Engineer: The target is a protein from the Oleaceae with a bifunctional inhibitor/plant lipid transfer protein/seed storage helical domain, and the binder is a nanobody.

Target sequence: MSQVFVGNPGEAIACNQVHSSLRPCLEYLHGKGGSPPAACCKCNGLNILSKMINQSKRQEKQTFCKCIKTAASRAKFKANKSGQLPGKCGVKIAVPISPTIDCRK

Starting nanobody: QVQLQESGGGLVQAGSSLRLACAATGSISGILQMGWYRQAPGKQRGMVAIIVGGRFTDYADSVKGRFTISRDNAKNTVYLQMNSLKPEDTATYYCHAQEPGGGILSAADYDYWGQGTQVTVSS

Computed backbone of the complex, before any changes:
């Protein structure tokens, strides 16, 4: 019996990129160090993630938002560190990095 | 296991064009990102161009407007079209592929690299 695929292929892409981009940031997000490491900010880190999110349409931004919210909750990001992270990396990101964000906006 | 095979490098004069190709083989269904990095002697390896999920692209500032990354999904191949080449583009160019691991807590992002292809641009 042919089945409709479980999950949304675009959602899988967004969440996988969120995970890959934020994983190098985990020590900083857990409160270690005063600055995020270079891998967190550049290359496959926050720089690429911010560009993807900022250039996405509303529906895609909501998907990134849900992925970020889930990751922040599961990995227990410290709120002050996640709030500071875009500024520490010199980027602006259209979706906050927070476990409590409202993804309807 | 992912294998990356680069081709298309060479020696050219400034102002010329080259097209690099990178064919991916093996267990490639999990690859999310592919791209090109380059390293000149005495410098760190740096991003040149990446393509994510087949639609989002990004470029190093030094190559914007001159280089274009593209892909052929049927051939599992990415290309780097390099126009208006300059001597400072001289480097070994490496194909890169990234397969993300599981969730945010997984340590298992996998990076695959080709052996590199030399691009030399003479004035």
């Amino acid at each position: 019996m042919s089945q409709v695929f479980v999950g949304n292929p675009g959602e899988a892409i967004a969440c996988n990129q969120v995970h890959s981009s934020l994983r190098p940031c985990l020590e900083y997000l857990h409160g270690k160090g005063g600055s995020p490491p270079a891998a967190c900010c550049k290359c496959n880190g926050l720089n690429i993630l911010s560009k993807m999110i900022n250039q996405s349409k509303r529906q895609e931004k909501q998907t990134f938002c849900k992925c970020i919210k889930t990751a922040a909750s599961r990995a227990k990001f410290k709120a002050n560190k996640s709030g500071q992270l875009p500024g520490k990396c010199g980027v602006k990101i259209a979706v906050p990095i927070s476990p409590t964000i409202d993804c309807r906006k | 296991q992912v294998q990356l095979q680069e081709s298309g490098g060479g020696l050219v004069q400034a102002g010329s064009s080259l097209r690099l190709a990178c064919a991916a083989t093996g267990s490639i269904s999990g690859i999310l990102q592919m791209g090109w990095y380059r390293q000149a002697p005495g410098k760190q390896r740096g991003m040149v161009a990446i393509i994510v999920g087949g639609r989002f692209t990004d470029y190093a500032d030094s190559v914007k407007g001159r280089f274009t990354i593209s892909r052929d999904n049927a051939k599992n191949t990415v290309y780097l079209q390099m126009n208006s080449l300059k001597p400072e583009d001289t480097a070994t160019y490496y194909c890169h592929a990234q397969e993300p691991g599981g969730g945010i807590l997984s340590a298992a992002d996998y990076d695959y690299w080709g052996q590199g292809t030399q691009v030399t641009v003479s004035s």

How does it sit?

Analyst: The structures and binding changes here are all computed, with nothing measured at the bench. Numbering runs sequentially along each chain, without an antibody scheme.

The nanobody lies against a mostly helical surface. In CDR1, Leu32 rests on target Ile13, Asn16 and Gln17, and Gln33 hydrogen-bonds to target Asn44. In CDR2, Ile50 meets target Ile48, Val52 and Phe56 cover target Met52, and Arg55 and Asp58 form salt bridges with target Glu60 and Lys51, respectively. CDR3 tucks Ile104 among target His19, Leu22, Arg23, Leu26, Ala71 and Ala75, while its Asp109 engages target Ser20 and Arg23.

Engineer: Is the D58K/L105D variant worth pursuing for binding?

Analyst: No, it is predicted to bind far worse than the start. Binder Asp58 pairs with target Lys51, and a lysine would set like charges together. In CDR3, Leu105 lies on target Ala75, a nonpolar contact poorly suited to aspartate. Either could be responsible, but the variant has no reliable pose to inspect.

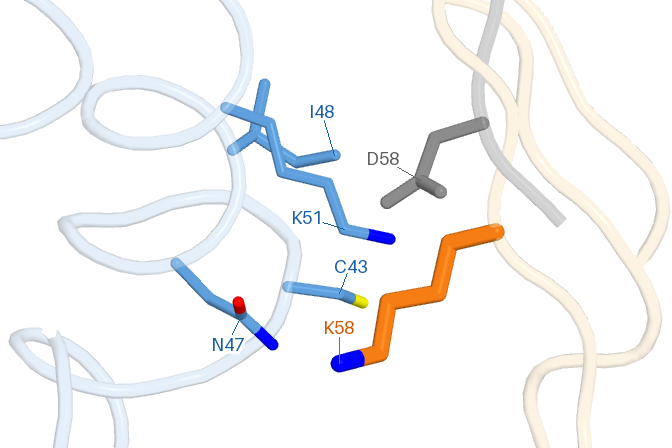
D58K near target Cys43, Asn47, Ile48 and Lys51, with the old side chain gray, the new one orange and target residues blue. In every panel, a dashed line is a polar contact in that particular model; the discussion ignores those that don't recur across predictions.

Engineer: Compare G103T/L105Y with the start: which binds more tightly?

Analyst: The start does, in the prediction. At CDR3 position 103, threonine keeps glycine's backbone hydrogen bond to target Arg23. Tyr105 still covers target Ala75 and adds a hydrogen bond to the Arg74 backbone. However, binder Ile104 trades its contacts with target Arg23 and Ala71 for Phe77, so the larger residues may unsettle their neighbour.

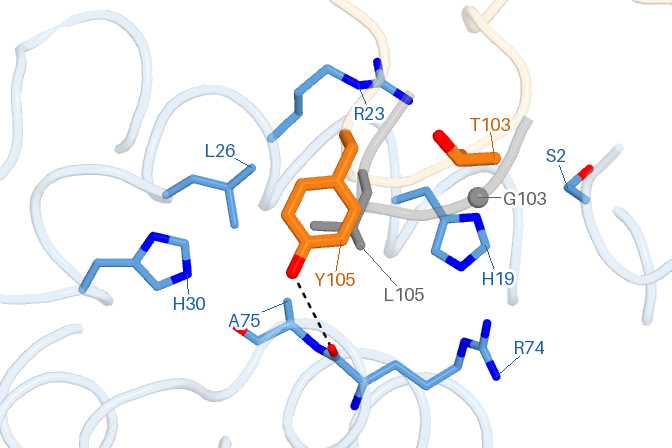
G103T/L105Y with target His19, Arg23, Leu26, Arg74 and Ala75.

Engineer: Is binding worse or better with R55K/D109W?

Analyst: Far worse, as modelled, and no dependable pose emerges. Lysine preserves the positive charge that binder Arg55 offers target Glu60. Tryptophan is the more drastic swap, replacing the carboxylate that holds target Ser20 and Arg23 with a bulky ring. That makes position 109 the likelier cause, though the swaps come together.

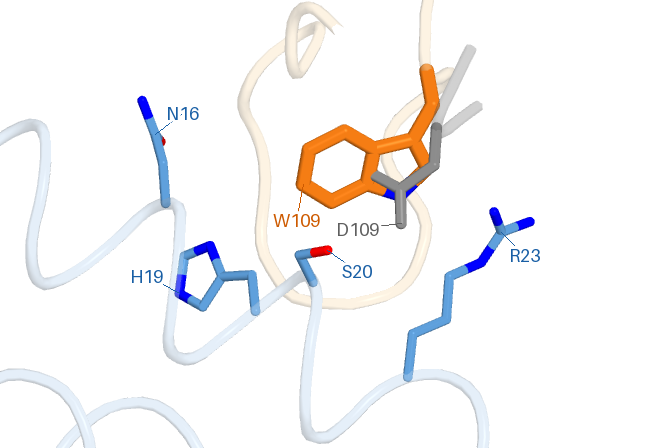
D109W with target Asn16, His19, Ser20 and Arg23.

Engineer: Is complex formation favoured or disfavoured by Q98K/G103D?

Analyst: Favoured, by prediction, so this becomes the current lead. In CDR3, Gln98 hydrogen-bonds to target Asn44; Lys98 instead lies against it and bonds to target Ser20. Asp103 retains the backbone bond to target Arg23 and adds a salt bridge to Arg74. An acid plausibly suits a spot between two arginines, but the credit belongs to the pair. Binder Met47, in the framework, also picks up target Cys43.

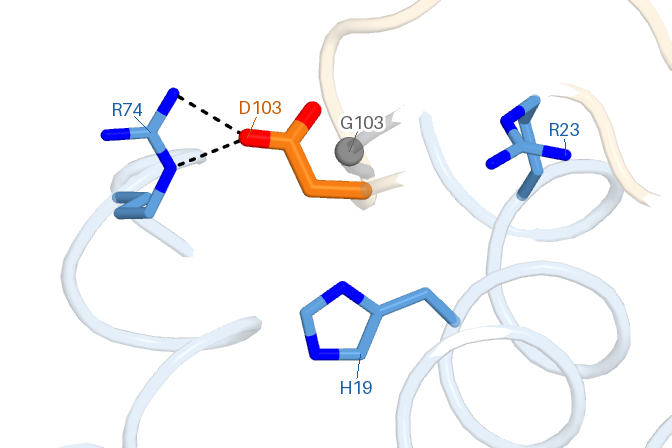
G103D with target His19, Arg23 and Arg74.

Engineer: Gain, loss or no change from I50E/D109N?

Analyst: A large predicted loss against the current lead, with no trustworthy pose. Glutamate puts a charge where binder Ile50 meets the hydrophobic target Ile48. Asparagine resembles Asp109 in shape but cannot form its salt bridge with target Arg23. Both are plausible costs.

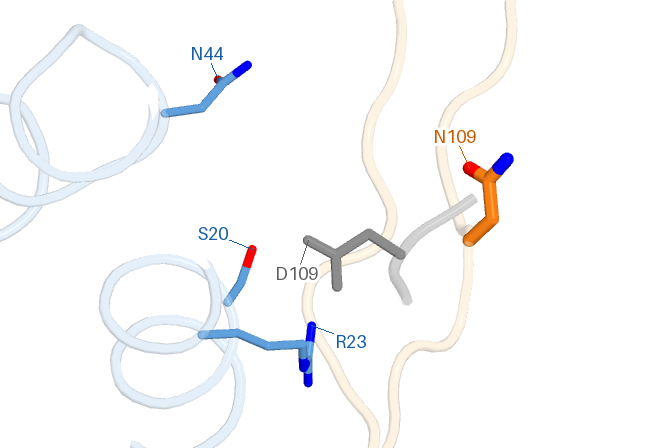
D109N with target Ser20, Arg23 and Asn44.

Engineer: Is the binder improved by R55T/D109Y?

Analyst: It appears not; computed binding is far worse. Thr55 has no stable contact to replace arginine's salt bridge with target Glu60. Tyr109 leans on target Arg23 but loses both the charge pairing and the hydrogen bond to target Ser20. The nanobody shifts, and its Val52 leaves target Gln17 and Ile48.

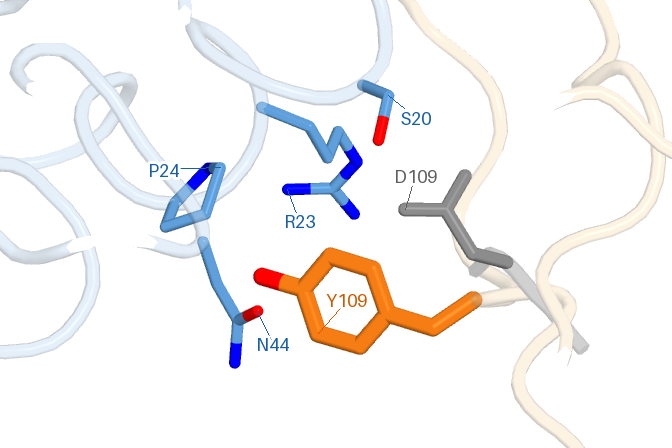
D109Y with target Ser20, Arg23, Pro24 and Asn44.

Engineer: Is I104F/D109S worth pursuing?

Analyst: No, binding is expected to be far weaker. Binder Ile104 fills a pocket between target helices, where a rigid phenyl ring may not fit. Serine at 109 removes the charge facing target Arg23. With the pose uncertain, the damage cannot be divided between them.

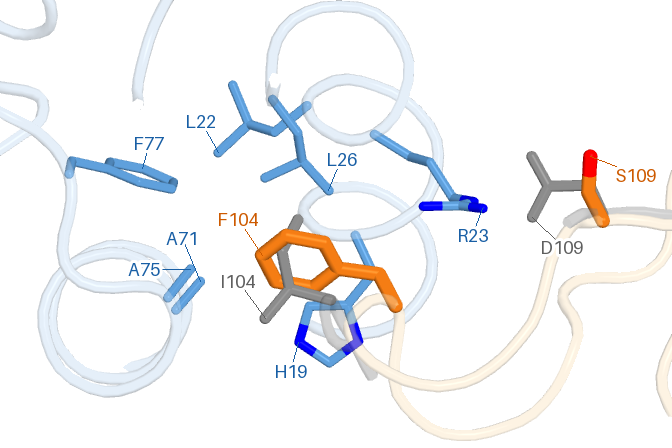
I104F/D109S with target His19, Leu22, Arg23, Leu26, Ala71, Ala75 and Phe77.

Engineer: Which binds more tightly, R55E or the current lead?

Analyst: Neither; they look about equivalent in the prediction, and the lead stays. Reversing this CDR2 charge removes the salt bridge to target Glu60, and Glu55 finds no lasting partner. The pose moves, with binder Phe56 gaining target Ile48 as Val52 loses it. That bridge seems dispensable in this design, perhaps because the repacking compensates.

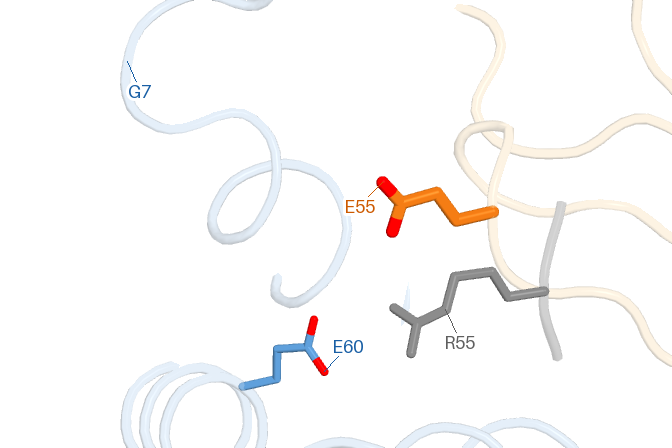
R55E with target Gly7 and Glu60.

Engineer: Does G102Y make binding worse or better?

Analyst: Neither; predicted binding is about unchanged, so it is not kept. Gly102 in CDR3 makes a backbone hydrogen bond to target Arg23. With tyrosine there, binder Ile104 supplies such a bond instead, and the ring only grazes target Asn16. There seems to be room for bulk but little for it to grip.

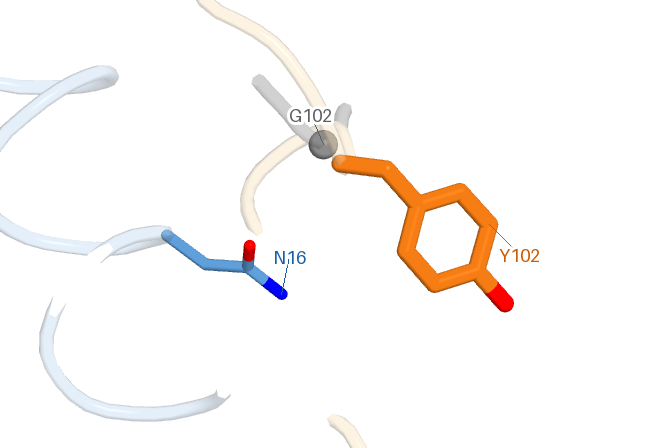
G102Y beside target Asn16.

Engineer: Does L32N/Q33N favour or disfavour the complex?

Analyst: It favours it, as computed, and both swaps join the current lead. In CDR1, Leu32 rests on target Ile13, Asn16 and Gln17; Asn32 keeps Ile13 and both contacts and hydrogen-bonds to target Asn8. Asn33 preserves glutamine's bond to target Asn44 and adds one to Gln17. Short amides may suit this amide-rich surface because they both donate and accept hydrogen bonds, though neither swap is seen alone.

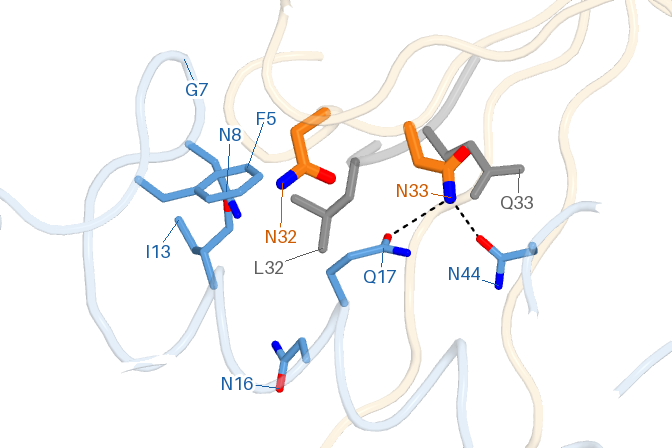
L32N/Q33N with target Phe5, Asn8, Ile13, Asn16, Gln17 and Asn44.

Engineer: Gain, loss or no change from G53E/L105I?

Analyst: Essentially no predicted change, and the lead stands. Position 53 in CDR2 is peripheral: glycine skims target Phe5 and Gly7, and glutamate skims Ile13 and Gln17. Ile105 covers target Arg74 and Ala75 just as leucine does, consistent with their similar size and nonpolar character.

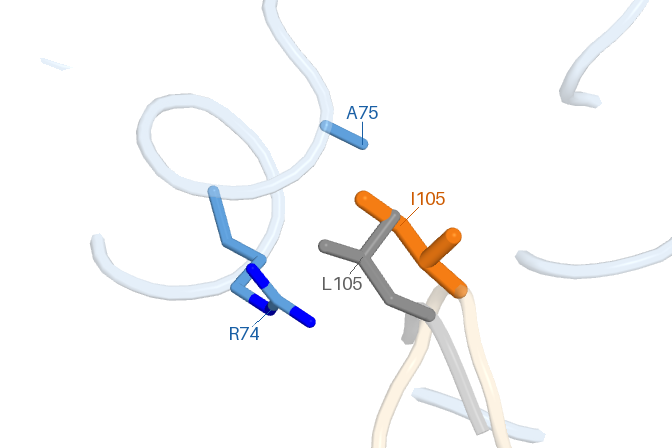
L105I with target Arg74 and Ala75.

Engineer: Does A107G improve the binder?

Analyst: It appears so in the prediction, and this is now the current lead. Ala107 in CDR3 only brushes target Arg23, whereas Gly107 makes a backbone hydrogen bond to it. Binder Gly102 gives up its own bond to that arginine, and Pro100 gains target Ser20. Removing the methyl group probably lets the loop take a shape that presents its backbone better.

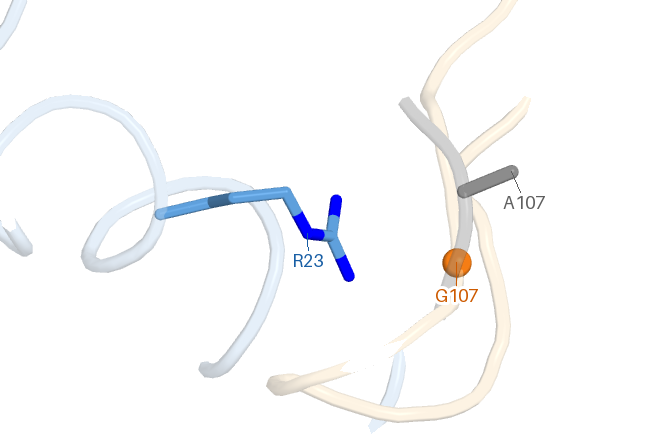
A107G beside target Arg23.

Engineer: Is there a binding case for T57K/G102S?

Analyst: No, it is modelled as binding worse. At CDR2 position 57, threonine and lysine both just skim target Ile48 and Lys51. Position 102 is marginal too, with serine only grazing target His19. Binder Pro100 loses target Ser20, but other contacts appear, so the structure offers no clear explanation.

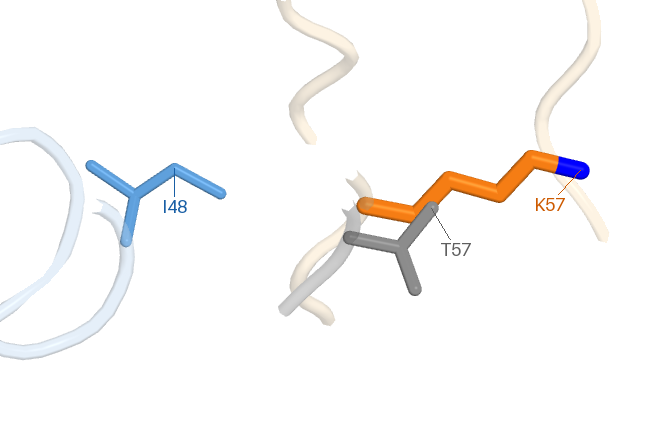
T57K beside target Ile48.

Engineer: Between I50S/D109Q and the current lead, which holds the target more tightly?

Analyst: The lead, by prediction. Binder Ile50 sits on target Cys43 and Ile48; serine keeps Cys43 and bonds to the target Asn44 backbone, but gives up Ile48. Gln109 hardly reaches target Arg23 and loses the bond to Ser20. Binder Arg55 also parts from target Glu60. The new polar contacts apparently do not repay these losses.

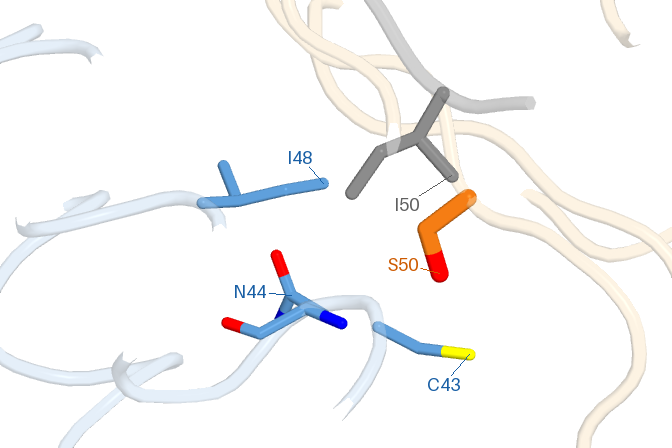
I50S with target Cys43, Asn44 and Ile48.

Engineer: Worse or better with G107S?

Analyst: Worse, as computed. Serine loses glycine's backbone hydrogen bond to target Arg23 and makes only glancing contact, much as alanine does. Both results suggest that even a small side chain here hinders the loop shape needed for that bond.

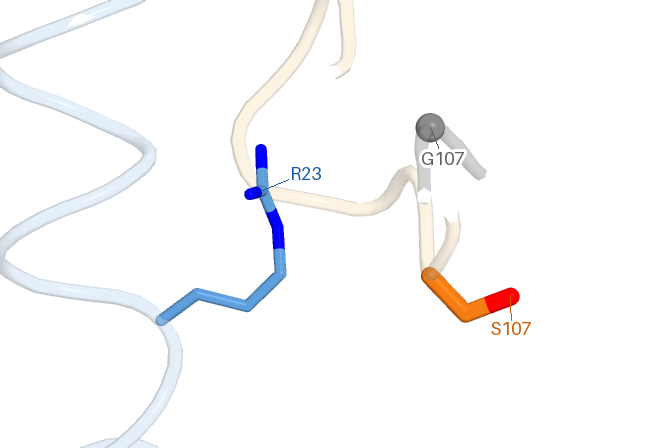
G107S beside target Arg23, with the old binder laid onto the new pose.

Engineer: Is complex formation helped or hindered by N32I/K98W?

Analyst: Hindered, the prediction says. In the current lead, binder Asn32 lies against target Phe5, while isoleucine makes no consistent contact. Trp98 keeps lysine's contact with target Asn44 and adds a hydrogen bond, but binder Asn33 loses its own bond to that residue. The large ring may displace a useful partner, although either swap could be the cause.

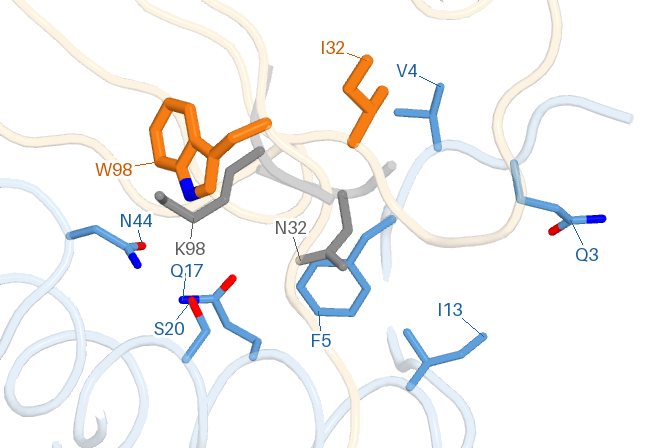
N32I/K98W with target Phe5, Ile13, Gln17, Ser20 and Asn44.

Engineer: Gain, loss or no change from L105Y alone?

Analyst: A predicted loss. Tyrosine covers target Arg74 as well as leucine's partner Ala75, yet binder Ile104 loses Ala75 and reaches target Phe77. A similar rearrangement appears with G103T/L105Y, which supports the inference that a ring at 105 disturbs the seating of Ile104.

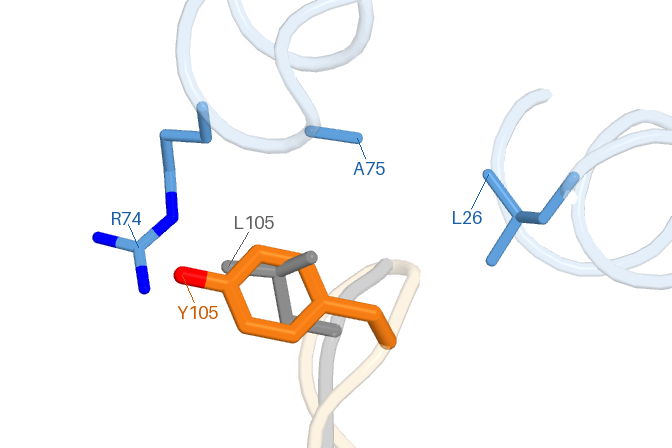
L105Y with target Leu26, Arg74 and Ala75.

Engineer: Is R55D an improvement?

Analyst: It appears not; predicted binding falls sharply. The salt bridge to target Glu60 goes, and Asp55 holds nothing steadily. As the pose shifts, binder Met47 and Ile50 leave target Cys43, and binder Asn33 loses target Asn44. Charge reversal alone cannot explain this, since R55E is tolerated in an earlier lead. The shorter side chain or the intervening swaps may matter, but the contacts do not settle it.

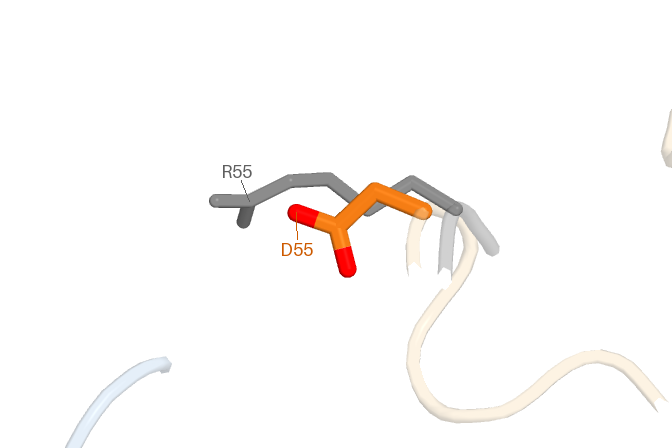
R55D with the old binder laid onto the new pose and no target residue close enough to be drawn.

Engineer: Which design is best overall?

Analyst: The one carrying L32N/Q33N/Q98K/G103D/A107G. It is predicted to bind far better than the start, with a confidently modelled interface.

Final nanobody: QVQLQESGGGLVQAGSSLRLACAATGSISGINNMGWYRQAPGKQRGMVAIIVGGRFTDYADSVKGRFTISRDNAKNTVYLQMNSLKPEDTATYYCHAKEPGGDILSGADYDYWGQGTQVTVSS

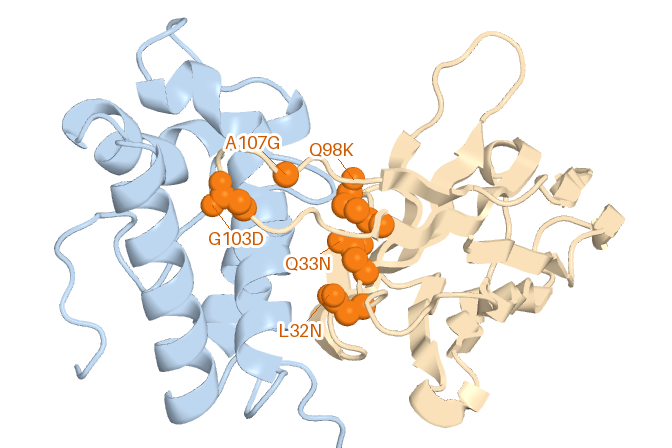
The whole final complex, with the target pale blue, the binder pale orange and side chains that differ from the start as orange spheres.

Engineer: What does this target want from a binder?

Analyst: The predictions favour a CDR3 built around target Arg23: Asp109 pairing with it and bonding to Ser20, Gly107 offering its backbone, and Asp103 reaching across to target Arg74. Every variant replacing Asp109 fares worse, though each carries a second swap. Binder Ile104 fills the neighbouring pocket, with a moderate aliphatic residue at 105 over target Ala75.

Around target Gln17 and Asn44, they favour short amides at binder 32 and 33 and lysine at 98, on evidence from paired swaps. CDR2 supplies hydrophobic cover through Ile50, Val52 and Phe56, over target Phe5, Ile48 and Met52. Its Asp58 faces target Lys51, and Arg55 is the safest choice opposite target Glu60.

The clearest things to avoid in the binder are alanine or serine at 107, tyrosine at 105 and aspartate at 55. Paired swaps also caution against losing the acid at 109 or 58, making 50 polar, or putting large rings at 98 or 104.